Our target is the head-to-tail stopper from Laroyevirus, or possibly one domain of it. The site we look at combines a face of beta strands with a long neighboring loop.

Here is the target: MIRVDFDVISSMVGPDIPPQRLPHAPRVGDEIELAASGDVFTVKTVTWMLPETIHDEAWVMVRLI

And here is our starting antibody Fv: VH: QVQLQESGPGLVKPSETLSLTCTVSGGSLNGGSSKSTWIRQSPGKGLEWIGHIFRSGLTEYNPSLKSRLTISIDTSKTQFSLKLSSVTAADTAIYYCVRKNTEELVYIWGQGTMVTVSS VL: DIQMTQSPSSLSASVGDRVTITCQASQDIDNHLNWYQQKPGKAPKLLIYDASKLLTGVPSRFSGSGSGTDFTFTISSLQPEDIATYFCQHLDDTSWAFGGGTKVEIK

In silico complex, binder last:
């Protein structure tokens, strides 16, 4: 499982998505659907955040449109 | 229910550091995707995005301000802050803090605070 | 960076007039353009998002249209309480870009 944080960058209105633990990082072009609202977003960028030490986990910032 | 309030000195001397705090009430800064944002407005440049900080501490800054700019967050105090060093008259503006969290569907703006840079 | 060119910078109209404000993006931004109203001494208030969607509680006389690079904001029948400055705004990958604003006054 990997920690994924989301940033919805295309709209001033809409949900703020809490961090998720996913089996894989999303890829650019993937669609993300929110079950509660049915909103669908497209992954624009995936940025890997590398920690300073090997003892900490890498995480991913995903930007959605 | 969620409210943002800017605070800090209204007058700053040239070459000094402008320092502002945004206090968030009725909400939390613990949303990992939430952005805490600074915007300013001046007669010369209108509305200008300064930068933002995520709960993670990740920052993104306006390139024109980046060399003088620090944005920080203190989630335990529900506060985030702005420091802009080496100010000039061009930094005279109304400064707004702006935020959307996991419980809000829209961005919430503070009332704004006027900062004048003058000797 | 994406620049937003807004016109006109100011206008004067009578109550009941149709008012039109335009905003041009320096490159294709699809429908990712928003419109704000700002009254003196107040923070900007979002009216329209995603080019044409009215925020809940915004009067229906306000509308937006366009996609790509050319966008239009319309007040179908100007009211006295609509005296304000209006801004277009685009949110790109990391930053916010604002138009220069349009000051709307009553004749």
């Amino acid at each position: 499982m990997i920690r994924v944080d989301f940033d919805v960058i295309s709209s001033m209105v809409g949900p703020d998505i809490p961090p998720q633990r996913l089996p894989h990082a999303p890829r650019v072009g993937d669609e993300i659907e929110l079950a509660a609202s049915g909103d669908v977003f497209t992954v624009k960028t995936v940025t890997w955040m590398l920690p300073e030490t090997i003892h900490d986990e890498a995480w991913v910032m995903v930007r959605l449109i | 229910q969620v409210q943002l309030q800017e605070s800090g000195p209204g007058l700053v001397k040239p070459s000094e550091t402008l320092s502002l705090t945004c206090t968030v009430s009725g909400g939390s800064l613990n949303g990992g995707s939430s952005k805490s944002t600074w915007i300013r407005q001046s007669p010369g440049k209108g509305l200008e995005w300064i930068g933002h900080i995520f709960r993670s501490g990740l920052t993104e800054y306006n390139p024109s301000l980046k060399s003088r700019l620090t944005i920080s967050i203190d989630t335990s105090k529900t506060q985030f802050s702005l420091k802009l060093s080496s100010v000039t008259a061009a930094d005279t503006a109304i400064y707004y803090c702006v935020r959307k969290n996991t419980e809000e569907l829209v961005y919430i703006w503070g009332q704004g605070t006027m900062v004048t840079v003058s000797s | 960076d994406i620049q937003m060119t807004q016109s006109p910078s100011s206008l004067s109209a009578s109550v009941g007039d149709r008012v039109t404000i335009t905003c041009q993006a320096s490159q294709d931004i699809d429908n990712h353009l928003n419109w704000y109203q700002q009254k003196p001494g107040k923070a900007p208030k979002l009216l329209i998002y995603d080019a044409s969607k009215l925020l809940t509680g915004v009067p229906s006389r306000f509308s937006g249209s366009g996609s790509g690079t050319d966008f239009t904001f319309t007040i179908s029948s100007l009211q006295p309480e609509d005296i304000a400055t209006y801004f277009c705004q685009h949110l790109d990958d990391t930053s916010w870009a604002f138009g220069g604003g349009t000051k709307v006054e009553i004749k």

Numbering runs sequentially along each chain, and binder residues carry a VH or VL label. Every structure and every effect on binding we discuss is computed, not measured.

## Round 1

We begin with VH S56N, VL Y49K and VL D92P. The CDR-H2 serine rests on target W59, the framework tyrosine on V13, and the CDR-L3 aspartate grazes I9.

This variant's predicted affinity sinks below the starting design's. No reliable pose emerges, so we cannot assign blame among the three.

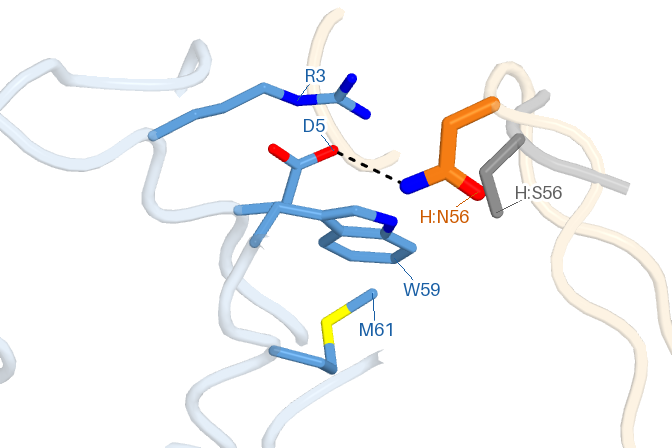
VH S56N near target R3, D5, W59 and M61, with the old side chain gray, the new one orange and the target's residues blue. The close-ups each come from a single predicted structure, whose polar contacts are dashed; the discussion ignores those that don't recur across predictions.

## Round 2

VL S52D changes a CDR-L2 serine with no steady target contact.

It seems inconsequential for predicted binding. The aspartate finds no partner either, which probably explains the tie, although VH S33 loses its hydrogen bond to target D16.

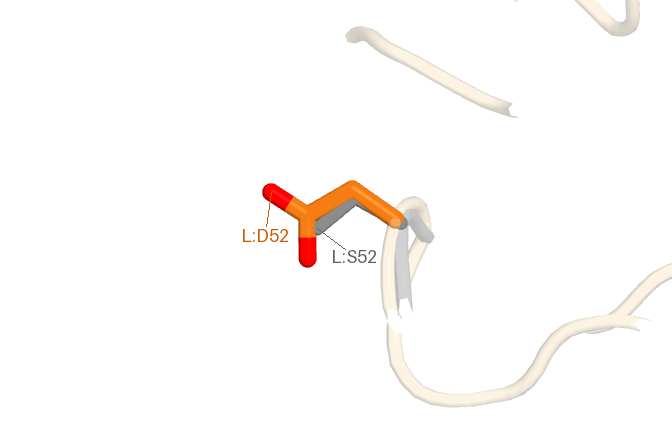
VL S52D, with the old binder laid onto the new pose and no target residue close enough to draw.

## Round 3

Now take VH S33N, T102Y and L105E. In CDR-H1, the serine hydrogen-bonds to target D16 and the F6 backbone. In CDR-H3, the threonine touches D16, and the leucine pairs backbone to backbone with G14.

The computed verdict is beneficial, and this becomes the running best. VH N33 keeps the F6 bond, bonds to D16 through its backbone and touches D5. VH Y102 spans target D16 and P18, while VH E105 keeps the G14 bond and packs there too. Broader coverage may explain the gain, but we cannot credit any single mutation.

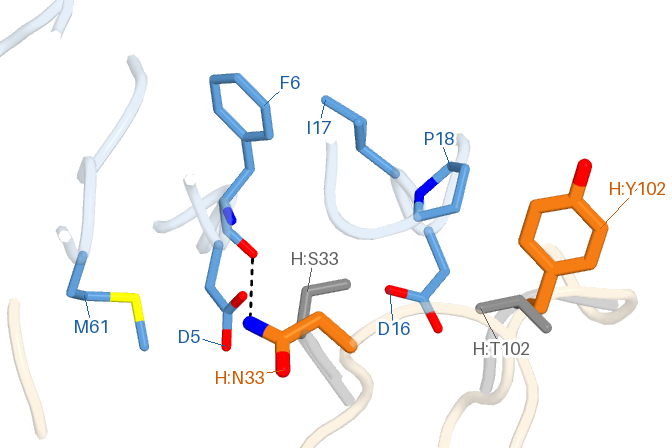
VH S33N and T102Y beside target D5, F6, D16 and P18.

## Round 4

VH N33R replaces that new asparagine, with its contacts to target D5, F6 and D16.

If we introduce it, we see much looser predicted binding. The arginine lies against target P19 and makes neither hydrogen bond. VH S34 also loses a bond to D16, and VH Y102 leaves P18. Arginine is probably too long for a spot that suits serine or asparagine.

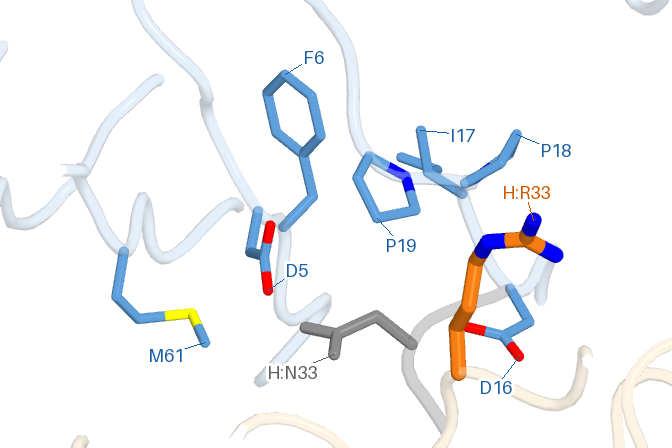
VH N33R among target D5, F6, D16 and P19.

## Round 5

VL N34L changes a CDR-L1 asparagine that sits against target M12.

Predicted affinity falls relative to the running best. Leucine still touches M12, and new contacts appear nearby, but the hydrogen bonds from VL H32 to target S10 and VL D50 to S11 disappear. A greasy partner sounds ideal for methionine, yet it may displace this loop.

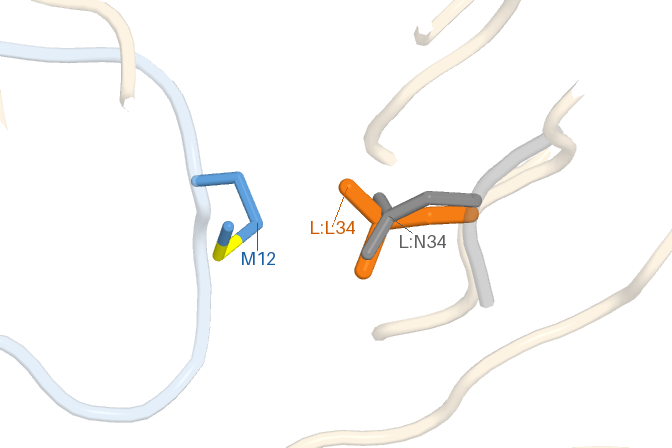
VL N34L beside target M12.

## Round 6

We combine VH E105N, VL N34W and VL D93Y. The glutamate holds target G14, the asparagine touches M12, and the CDR-L3 aspartate meets I9 and forms a salt bridge with K44.

The variant's predicted affinity sinks far below the running best, with no dependable pose. Crowding at M12 and removal of the salt bridge are both plausible causes.

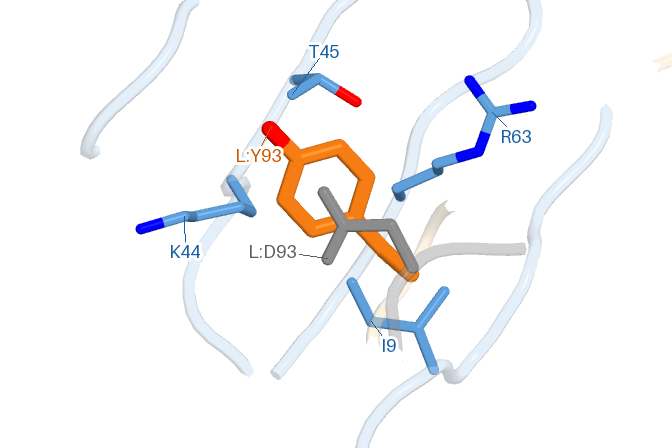
VL D93Y near target I9, K44, T45 and R63.

## Round 7

Consider VH G32N, VH S34T and VL Y49F. The glycine skims target residues D16 through P19, the serine hydrogen-bonds to D16 through both backbone and side chain, and the tyrosine covers V13.

Placed in the running best, these seem unfavorable to predicted binding. VH N32 now bonds to target D16 and touches P18 and P19, and VL F49 still covers V13. But VH T34 has no steady contact, and VH Y102 leaves P18. The new contacts may not repay those losses.

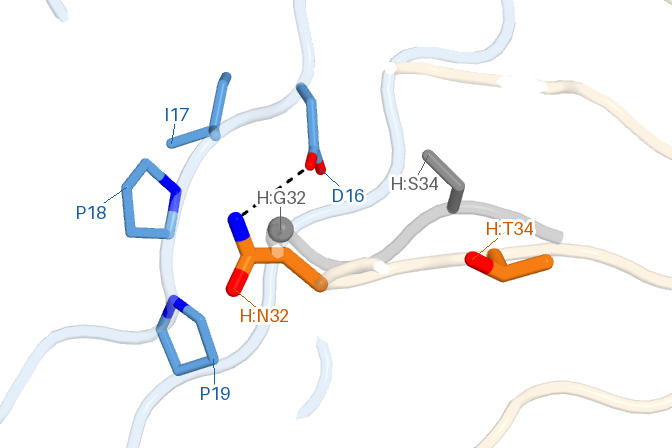
VH G32N and S34T along target D16, I17, P18 and P19.

## Round 8

Here we have VH S34K, VH Y102V and VL Y49I. The serine bonds to target D16, and the two tyrosines cover D16 with P18, and V13, respectively.

The computed verdict is strongly detrimental, and the pose is too uncertain to read. Losing two rings and a small hydrogen-bonding residue together may weaken the hold on the target loop.

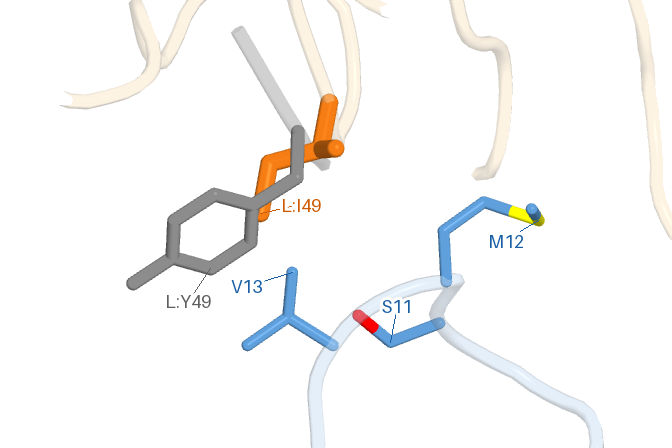
VL Y49I near target S11, M12 and V13.

## Round 9

VH E60V, VH E105T and VL D93S replace three acidic residues. The first, in CDR-H2, forms a salt bridge with target R63, the second holds G14, and the third meets I9 and K44.

If we introduce them, we see far looser predicted binding. There is no trustworthy pose, but removing the partners of both target R63 and K44 is a likely contributor.

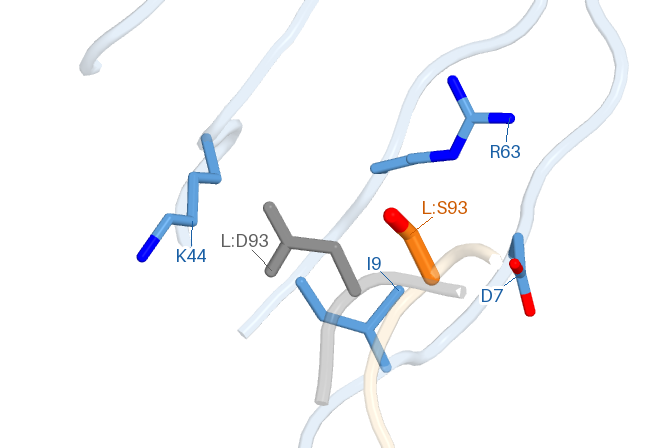
VL D93S near target D7, I9, K44 and R63.

## Round 10

VL L91V shortens a CDR-L3 leucine that, in the running best, leans on target M12.

Predicted affinity stays about level, and we keep the leucine. Valine still reaches M12, which may be enough, even though hydrogen bonds from VH N33 to target D16 and VL D50 to S11 drop out.

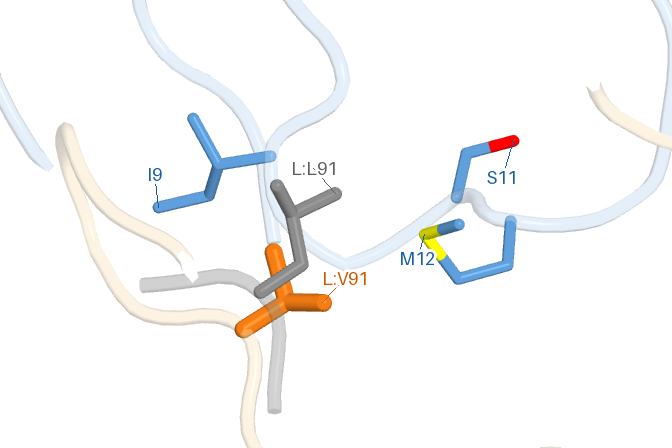
VL L91V beside target I9, S11 and M12.

## Round 11

VH S56K returns us to the serine resting on target W59.

This variant's predicted affinity slips below the running best. Lysine keeps W59 but brings its positive charge close to target R3. VH R55 gains a salt bridge with D5, while VH S34 loses both bonds to D16 and VH Y102 leaves P18. The larger side chain may shift the binder off that loop, with repulsion perhaps adding to the cost.

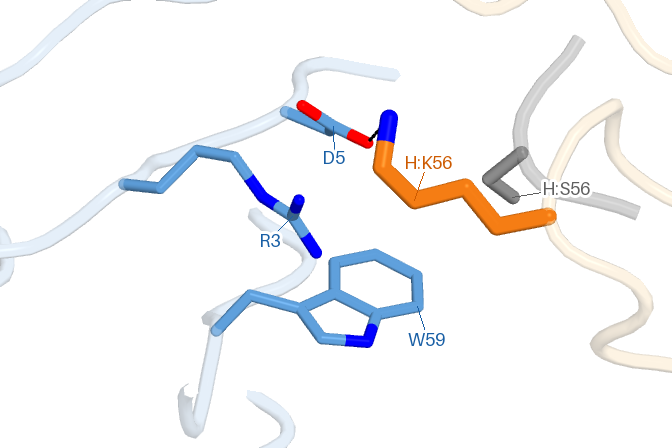
VH S56K near target R3, D5 and W59.

## Round 12

VH K35R changes a CDR-H1 lysine that lies against target D7 and forms a salt bridge with it.

It seems strongly favorable to predicted binding, and we carry it forward. Arginine keeps the bridge despite approaching the like-charged target R63. VL Q89 now reaches M12, while VH N33 leaves D5. Arginine's broad, flat head may engage the aspartate better, though the contacts do not fully explain so large a gain.

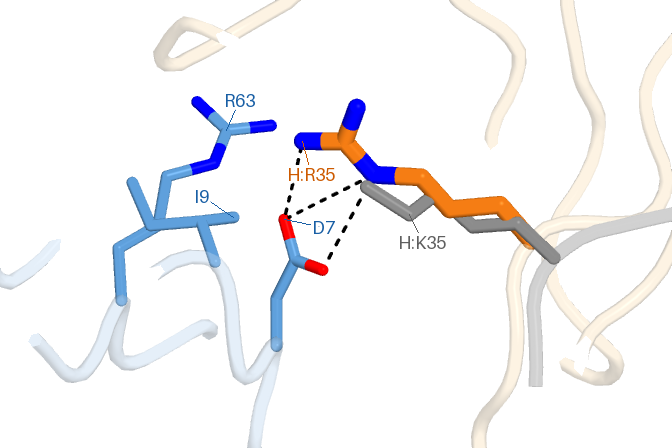
VH K35R beside target D7, I9 and R63.

## Round 13

VH S56H puts a ring in place of the serine against target W59.

The computed verdict is strongly detrimental. Histidine keeps W59 and even hydrogen-bonds to target R3. Yet, just as with lysine, VH R55 pairs with D5 and VH S34 lets go of D16. That repetition suggests the trouble is size more than charge.

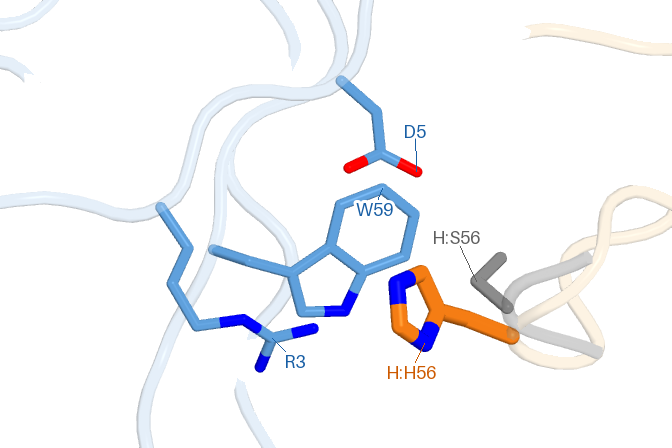
VH S56H near target R3, D5 and W59.

## Round 14

VL N34F revisits the asparagine beside target M12.

If we introduce it, we see much looser predicted binding. The ring touches target S11 and M12, but VH E105 leaves P15, and VH Y102 trades its packing on D16 for a backbone hydrogen bond. Alongside the leucine and tryptophan variants, this suggests that hydrophobic bulk here disturbs the loop's seating.

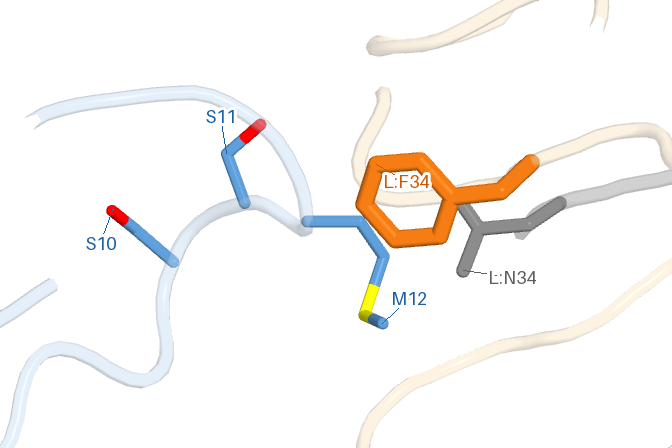
VL N34F beside target S10, S11 and M12.

## Round 15

Take VH G31K, VH N101D and VL T94K. The CDR-H1 glycine brushes target P18, the CDR-H3 asparagine has no steady contact, and the CDR-L3 threonine grazes R63.

Predicted affinity rises, giving a new running best. VH K31 only skims target D16, VH D101 still has no partner, and VL K94 only grazes R63. Elsewhere, VH K100 gains target V13 and VL H32 gains I65, while VH E60 nears the like-charged D7. The benefit may be indirect, and we cannot divide it among the three.

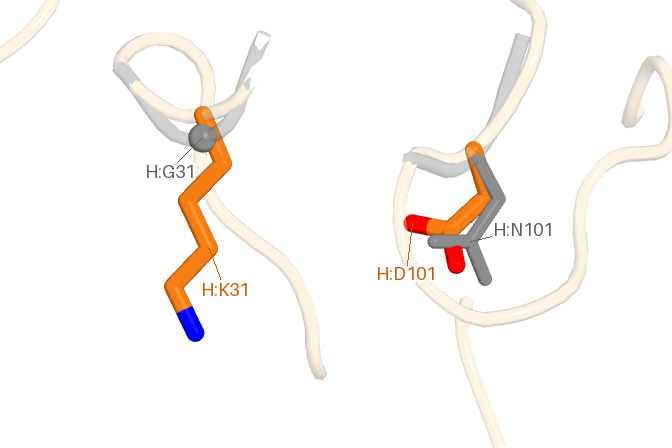
VH G31K and N101D, with no target residue close enough to draw.

## What this target wants

That design is our overall best, predicted to bind far better than the start, with a confidently modelled interface. It carries VH G31K, S33N, K35R, N101D, T102Y and L105E, plus VL T94K.

Here is its sequence: VH: QVQLQESGPGLVKPSETLSLTCTVSGGSLNKGNSRSTWIRQSPGKGLEWIGHIFRSGLTEYNPSLKSRLTISIDTSKTQFSLKLSSVTAADTAIYYCVRKDYEEEVYIWGQGTMVTVSS VL: DIQMTQSPSSLSASVGDRVTITCQASQDIDNHLNWYQQKPGKAPKLLIYDASKLLTGVPSRFSGSGSGTDFTFTISSLQPEDIATYFCQHLDDKSWAFGGGTKVEIK

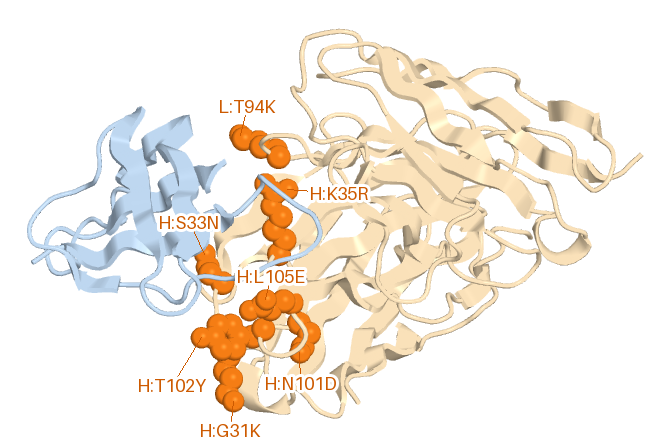
The whole final complex, with the target pale blue, the binder pale orange and side chains that differ from the start as orange spheres.

On the strands, the predictions favor complementary charges: arginine at VH 35 for target D7, our clearest single gain, and probably acids at VH 60 for R63 and VL 93 for K44. VH F54 and L58 supply hydrophobic cover for target M61, M49 and W59.

Along the loop, they favor small polar residues at VH 33 and 34, bonding to target F6 and D16, and a backbone bond from VH 105 to G14. The best design also sets VH Y102 against target P18, covers V13 with VH V106 and VL Y49, and surrounds M12 with VH Y107, VL W96 and VL L91, where valine serves about as well.

What the predictions discourage is arginine at VH 33, larger replacements for VH S56, and hydrophobic bulk at VL 34. An added contact is a poor trade when it unsettles the binder's hold on the target loop.